# Designing a minibinder against citrate lyase holo-[acyl-carrier protein] synthase

The target was citrate lyase holo-[acyl-carrier protein] synthase from Ilyobacter, possibly just one domain of it.

Target sequence: MKIKNINPIDILNARENRVRLQESLSKKYRFPFIALRTNYPGLDKNNFVANDIASIMNNECHRIFENKIIHNETLNSFEGLVYLMFIKEDPVNIKKSMIDLEKNHPLGRLVDIDVYKDDSQGISRSQLNLPKRKCFICENDAHICVRSRAHSLDELIKYIHISYENFKKNEVKK

The starting design was a 77-residue minibinder with three helices.

Starting sequence: QRRRRMSRRTKRRIRRRMKRTLREEISKDYGLEALRFDFLAILDFAFPDYFDDPSEDLKEAFVNDIIDDAIDDEEDQ

This is the structural model for those sequences.
């Protein structure tokens, strides 16, 4: 069965278009914001599992910030779903809240939640003197796993799908 | 669908865009696990004849060198 060909340049284009939109919205709203997306490898990023993971985590962000979210956008592109949320809150507090969410939610390690100041500049863990992000498969720092080629494409995709299915099983039990 | 031939200028521009993307992702606590494979796919598509011997190992080494440079720059802080 032939799968629809995805031009990898379209993923790069979509990312760059998103960054330009973020900068434009930041100039308009002048608030810190987050960009939330699933860290899904490979060309087929716009798939049900990746998108449902992003949607679940977006709902968590809406629960945490509630009425502090003054504008939001849902982008559907070759990157898959990306959620932008402009938040009336101190950007360092937003970053700390998102680090906690990524660490403590069962799907939290599978998403990238990028936090930006009101000038569209990002905030990193190192800027806050916090430990580096962990690999979502193992306990090593993510950059160590990437540098050493520790995990194959199939291994990463399998881990994401298993984690999602386990989460859905536990969700149904409640 | 038949793959389109890309100019040298277009190839240089794509390489520059990849490097900028990587630097940006590193500065924001990057999801590098996925990004490496995206770059390998871009190299396969945009630069099918980029290396004299276009083995997968040479392409992965190229991407890893860019990743290593970006990680090393961040660690210098």
């Amino acid at each position: 069965m032939k799968i629809k060909n995805i031009n990898p340049i379209d993923i790069l284009n979509a990312r760059e278009n998103r960054v330009r939109l973020q900068e434009s919205l930041s100039k308009k709203y002048r608030f810190p914001f987050i960009a939330l997306r699933t860290n899904y490898p490979g060309l087929d990023k716009n798939n049900f599992v990746a998108n449902d993971i992003a949607s679940i985590m977006n709902n968590e962000c809406h629960r945490i910030f509630e009425n502090k979210i003054i504008h939001n956008e849902t982008l559907n592109s070759f990157e898959g779903l990306v959620y932008l949320m402009f938040i009336k809150e101190d950007p360092v507090n937003i970053k700390k809240s998102m680090i906690d969410l990524e660490k403590n939610h069962p799907l939290g390690r599978l998403v990238d939640i990028d936090v930006y100041k009101d000038d569209s500049q990002g905030i990193s863990r190192s800027q806050l003197n916090l430990p580096k992000r962990k690999c979502f498969i193992c306990e090593n720092d993510a950059h160590i796993c990437v540098r050493s080629r520790a995990h194959s494409l199939d291994e990463l995709i399998k881990y994401i799908h298993i984690s999602y299915e386990n989460f859905k099983k536990n969700e149904v039990k409640k | 669908q038949r793959r389109r031939r890309m100019s040298r200028r277009t190839k240089r521009r794509i390489r520059r865009r990849m490097k900028r993307t990587l630097r940006e992702e590193i500065s924001k606590d990057y999801g590098l696990e996925a990004l490496r494979f995206d770059f390998l796919a871009i190299l396969d598509f945009a630069f099918p004849d980029y290396f004299d011997d276009p083995s997968e190992d040479l392409k992965e080494a190229f991407v890893n060198d860019i990743i290593d440079d970006a990680i090393d720059d961040e660690e210098d802080q």

The target's site included helical stretches around P8–V19 and H143–L156, strand residues D112, D114 and Y116, and several loops. All structures and binding effects here are model predictions, not experimental findings. Each round mutated the binder and compared the variant with the template, the best design up to that point.

## 1. K28L+F37P+F45W

The K28L+F37P+F45W variant was one to drop, predicted to bind far worse. It could not be placed reliably on the target. In the template, helix 1 residue K28 had formed a salt bridge with target D114, while F37 and F45 on helix 2 covered hydrophobic patches. Proline may have disrupted that helix, but no mutation was isolated.

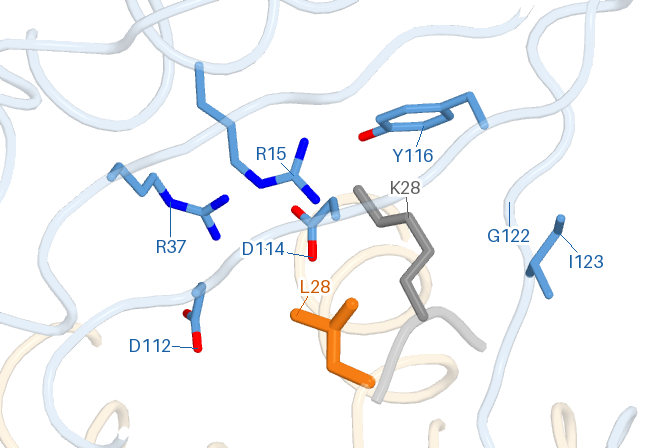
K28L laid onto the earlier design's pose, with the old side chain gray, the new one orange and target residues, including R15, D114 and Y116, blue. Only one of the repeated predictions is pictured each time, with dashes for its possible hydrogen bonds; only those that persist from model to model count as bonds in the text.

## 2. A34S

Introducing A34S gave no real shift in predicted binding. This helix 2 alanine had rested against target N39, Y40 and P41. Serine gave up Y40 and hydrogen-bonded to N39, apparently an even trade. The template stayed.

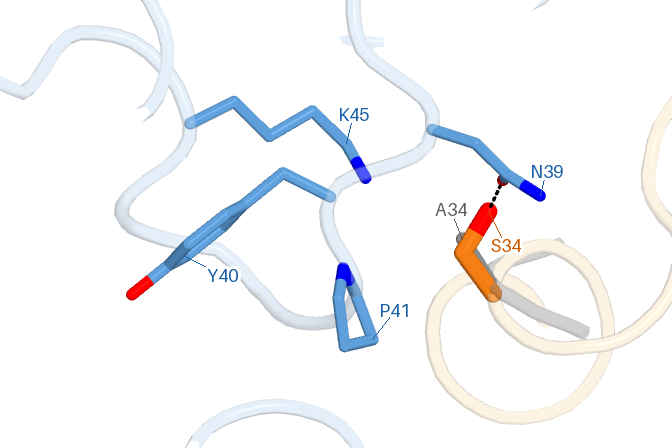
A34S beside target N39, Y40 and P41.

## 3. Y30S

In this model, Y30S appeared to leave the binder better at binding, and it entered the template. The loop tyrosine had only grazed target D112 and R133, whereas serine hydrogen-bonded to target D114. The backbone of binder K28 also gained a hydrogen bond to target K95, although binder I14 left target I9. A small hydroxyl side chain probably fitted this acidic spot better than a bulky ring.

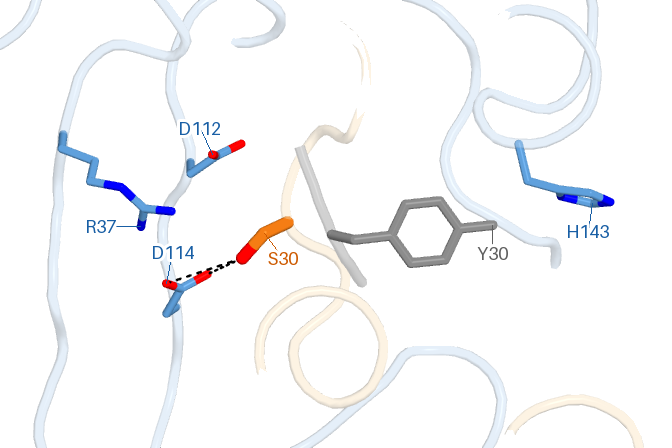
Y30S near target D112 and D114.

## 4. S27D+R36Q+F45W

The S27D+R36Q+F45W variant was predicted to bind about the same and was set aside. Position 27 on helix 1 remained marginal. Q36 kept helix 2 against target V146 while removing a positive charge beside target R149, but also lost its packing there. W45 covered target N7, P8 and I9, as phenylalanine had.

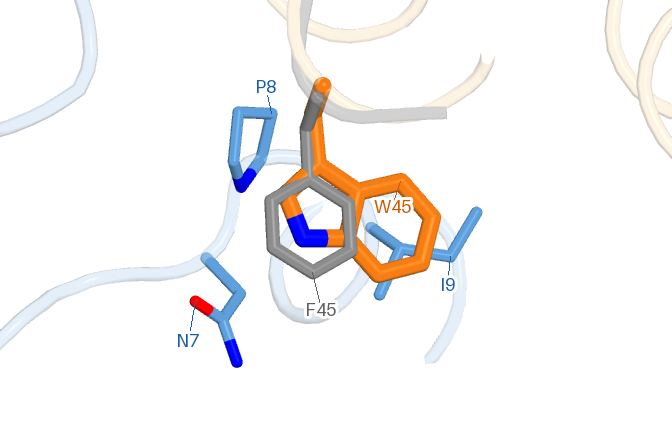
F45W beside target N7, P8 and I9.

## 5. E60D

E60D, compared with the template, was predicted to preserve affinity and was not adopted. The shorter acid on helix 3 retained both the packing and the salt bridge with target R149, suggesting that either length could reach. Binder K28 lost its backbone bond to target K95 at no evident cost.

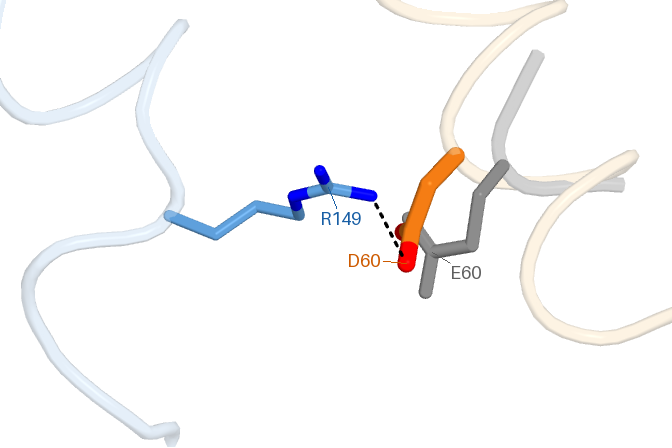
E60D beside target R149.

## 6. I67F

The I67F variant brought no predicted gain or loss. Isoleucine on helix 3 had skimmed target V146 and R147. Phenylalanine settled against V146, and binder D72 gained a salt bridge to R147, but these additions did not displace the template.

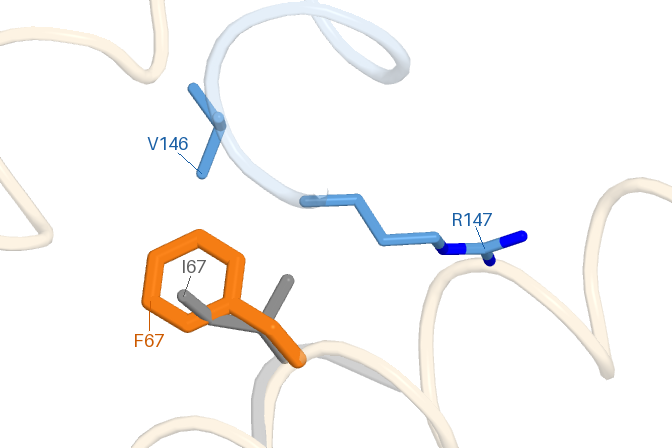
I67F near target V146 and R147.

## 7. K28R+L32D+A41R

Introducing K28R+L32D+A41R caused a steep decline in predicted binding. R28 paired with target D114 but lay near the like-charged R15. On helix 2, D32 abandoned leucine's contacts with target H143 and V146 for A142, and R41 lost target P8. Binder I42 also came off target I9 and L12. Putting charges into nonpolar contacts plausibly drove the loss, and the variant was discarded.

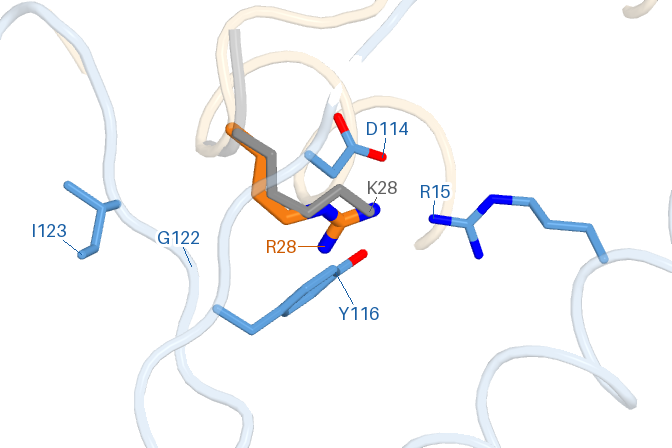
K28R among target R15, D114 and Y116.

## 8. S27I+A41E+N64D

S27I+A41E+N64D appeared to leave the modelled binder worse at binding and was rejected. I27 stayed peripheral, while D64 on helix 3 turned a glancing contact into salt bridges with target R147 and R149. E41 still lay against target P8 and L43, but binder I42 lost target I9. A carboxylate on that hydrophobic patch may have cost more than the new ion pairs returned.

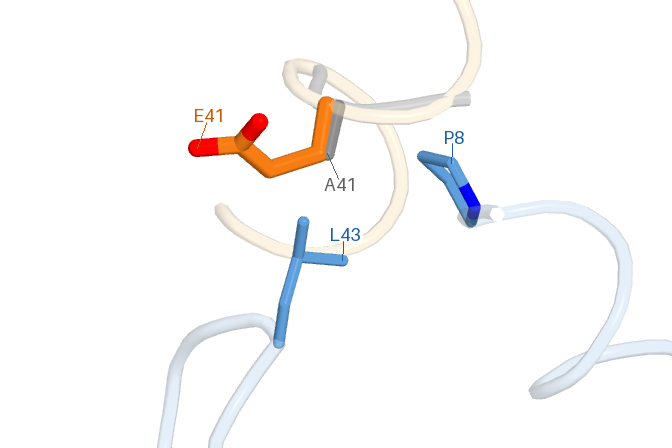
A41E beside target P8 and L43.

## 9. S27E+L35D+E74D

The S27E+L35D+E74D variant was predicted to bind worse, so the template stood. E27 remained marginal. On helix 2, D35 formed a salt bridge to target R15 where leucine had no lasting target contact. On helix 3, D74 lost glutamate's hydrogen bond to target S126. Shorter reach could explain the decline, as could losing a leucine that supported the binder's fold.

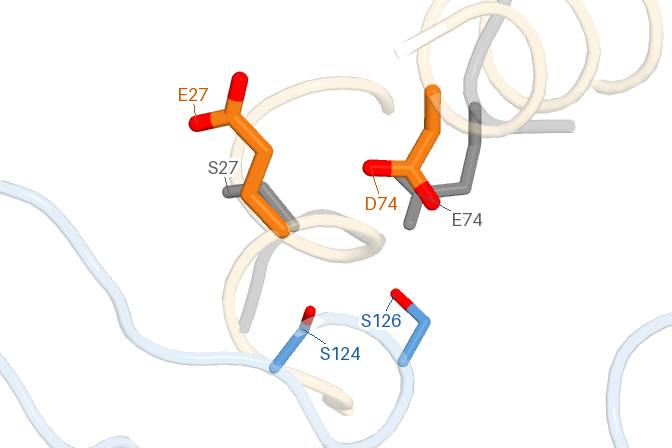
S27E and E74D with target S124 and S126.

## 10. G31S+F37Y+E74Y

G31S+F37Y+E74Y was predicted to enhance affinity and became the template. In the loop, S31 lost glycine's backbone bond to target D112 and lightly touched its surroundings, including target N39, R133 and F136. Y37 kept phenylalanine's packing, added target P41 and hydrogen-bonded to the backbone of target H151 and L153. Y74 bonded to target S124 as well as S126. This round alone could not divide the credit.

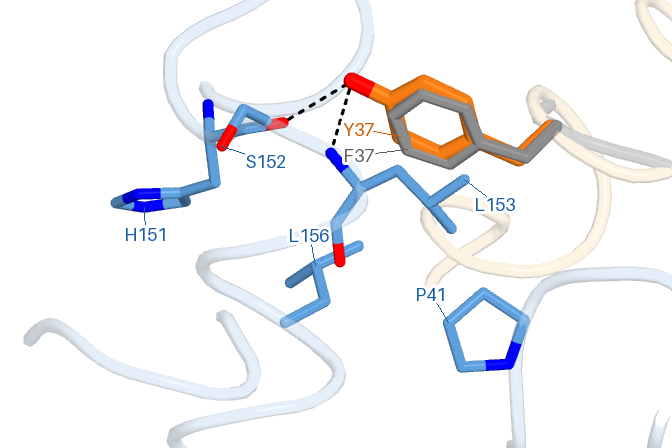
F37Y among target P41, H151, S152, L153 and L156.

## 11. E24L+I71F

The E24L+I71F variant showed no predicted gain or loss and was not kept. On helix 1, L24 exchanged a salt bridge with target R15 for nonpolar contact with V19. On helix 3, F71 held target H143 but let go of R147. Binder S31 gained hydrogen bonds to target D112 and R133, so the changes may have balanced.

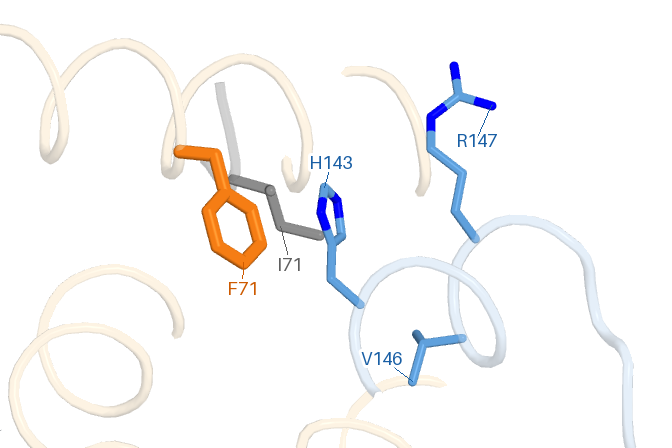
I71F near target H143, V146 and R147.

## 12. S31G

Introducing S31G produced a decline in predicted binding, so serine stayed. Glycine regained the backbone bond to target D112, and binder K28 paired with target D114, so the contacts did not explain the loss. Serine may have stiffened the loop or filled space better. This isolated reversal suggested that G31S had contributed in round 10.

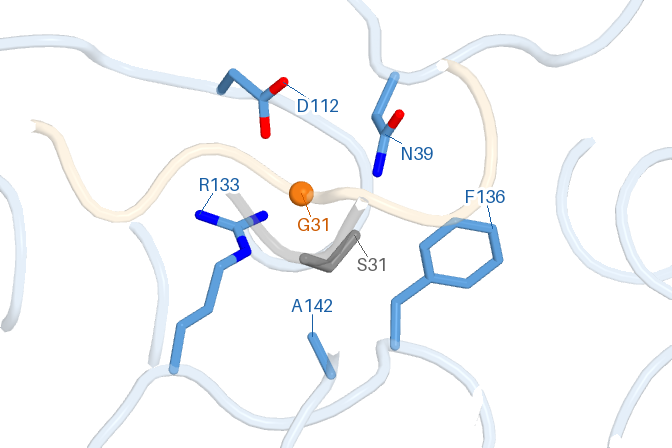
S31G near target N39, D112, R133 and F136.

## 13. D29N+A34G+I71A

In this model, D29N+A34G+I71A left the binder far worse at binding, and it was discarded. Loop residue D29 had formed salt bridges with target K95 and R125 and hydrogen-bonded to R125 and R133. Neutral asparagine merely brushed R133. G34 loosened from target N39 and P41, A71 left target H143 and R147, and binder Y74 lost its hydrogen bonds. Removing the charge was a likely cause, though it was not tested alone.

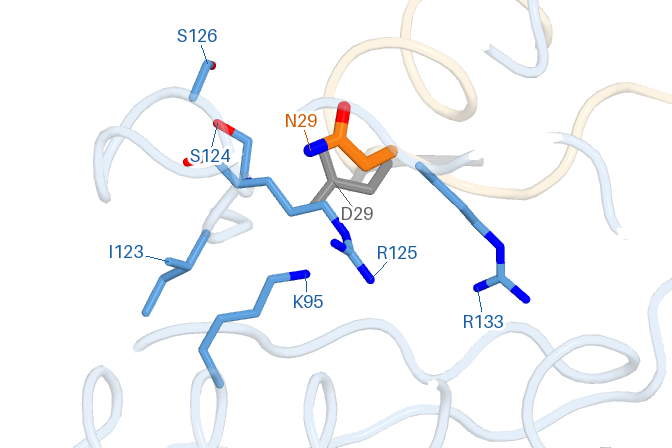
D29N near target K95, S124, R125 and R133.

## 14. L32Y

The L32Y variant was predicted to bind worse, and leucine was retained. Tyrosine met the same target residues, H143 and V146, while binder A34 lost contact with target N39. The larger ring may have nudged the start of helix 2, though the contacts offered little evidence.

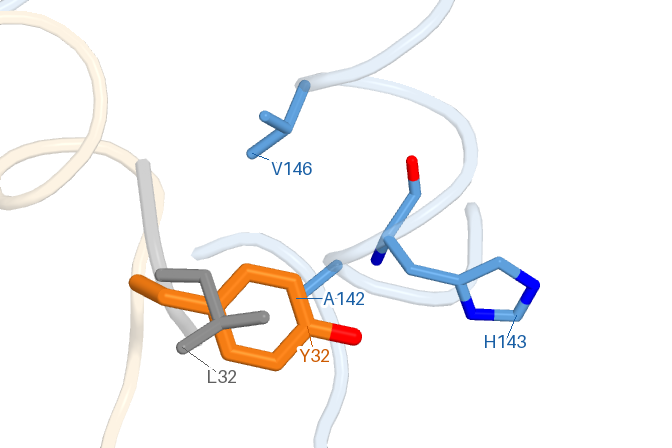
L32Y beside target A142, H143 and V146.

## 15. Y37F+F45W

Y37F+F45W was predicted to enhance affinity and became the template. F37 surrendered tyrosine's hydrogen bonds and its contact with target P41, but kept S152, L153 and L156. W45 added target I9 to N7 and P8, and binder T21 gained target L12. Broader hydrophobic coverage may have helped. However, F45W had been part of a neutral combination in round 4, and neither mutation was isolated.

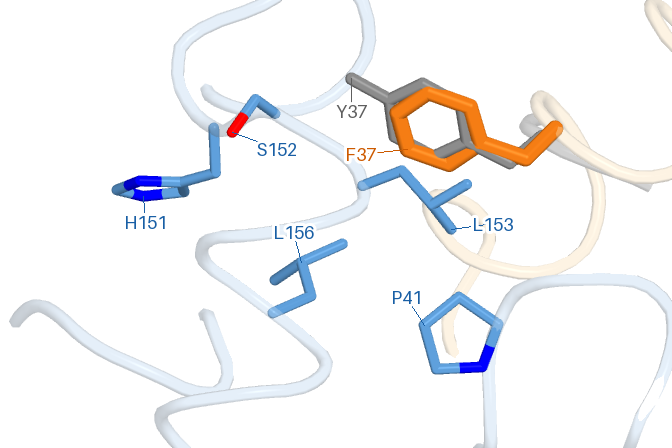
Y37F among target P41, H151, S152, L153 and L156.

## 16. S27R+F51E+A61E

The S27R+F51E+A61E variant was one to drop, with weaker predicted binding. R27 only skimmed target I123 and S124, and binder K28 lost target G122. Loop position 51 and helix 3 position 61 had no persistent target contact before or after. The interface explained little, and replacing nonpolar residues may instead have unsettled the binder's fold.

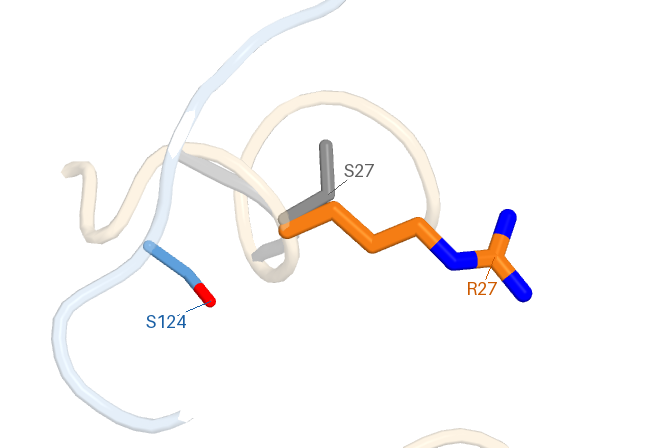
S27R near target S124.

## 17. A34S+E60N

Introducing A34S+E60N gave no shift in predicted binding, and the template stayed. S34 kept target P41 and added hydrogen bonds to target K45 and the Y40 backbone. N60 touched target R149 without the salt bridge, and binder L32 lost target H143. As in round 2, serine at 34 seemed to be tolerated.

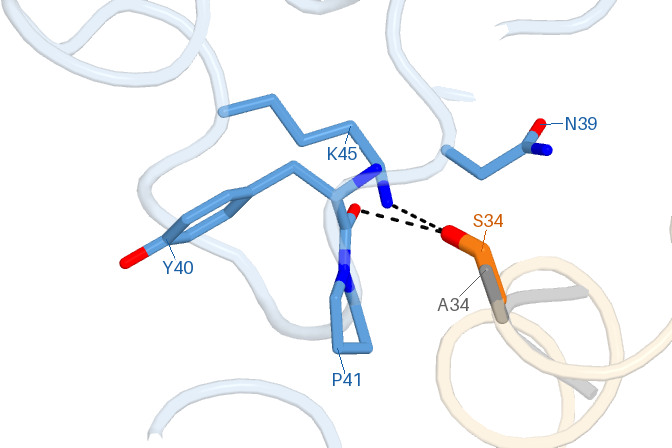
A34S beside target Y40, P41 and K45.

## What the predictions favor

The best design came from round 15 and carried Y30S+G31S+F45W+E74Y. It was predicted to bind far better than the start, with a confidently modelled interface.

Final sequence: QRRRRMSRRTKRRIRRRMKRTLREEISKDSSLEALRFDFLAILDWAFPDYFDDPSEDLKEAFVNDIIDDAIDDYEDQ

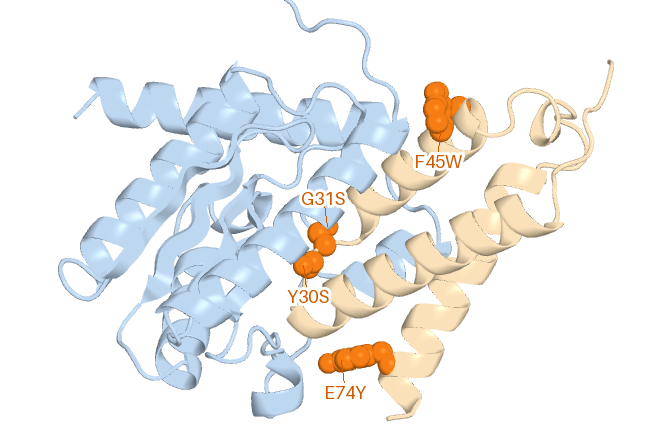
The final complex, with the target pale blue, the binder pale orange and side chains that differ from the start as orange spheres.

The predictions favor a binder loop with small polar side chains. Serine at 30 reached target D114, and serine outperformed glycine at 31, both shown by single mutations. Beside them, D29 supplied a negative charge for target K95 and R125.

Helix 2 carried much of the nonpolar interface. The favored arrangement placed binder L32 against target H143 and V146, a small residue at 34 against P41, and F37 against L153 and L156. Binder A41, I42 and W45 covered the patch around target P8 and I9.

On helix 1, binder E25 paired with target R15 and R37, and K28 lay across D114 and Y116. On helix 3, binder I71 rested on target H143, Y74 bonded to S124 and S126, and acids faced R147 and R149. The acid at 60 appeared replaceable.

The predictions argue against tyrosine at 30 or 32. Less certainly, because these mutations came in combinations, they disfavor charges at 32 or 41, proline at 37, neutralizing D29 and replacing nonpolar residues that may support the fold. Extra hydrogen bonds or salt bridges did not by themselves ensure better predicted binding.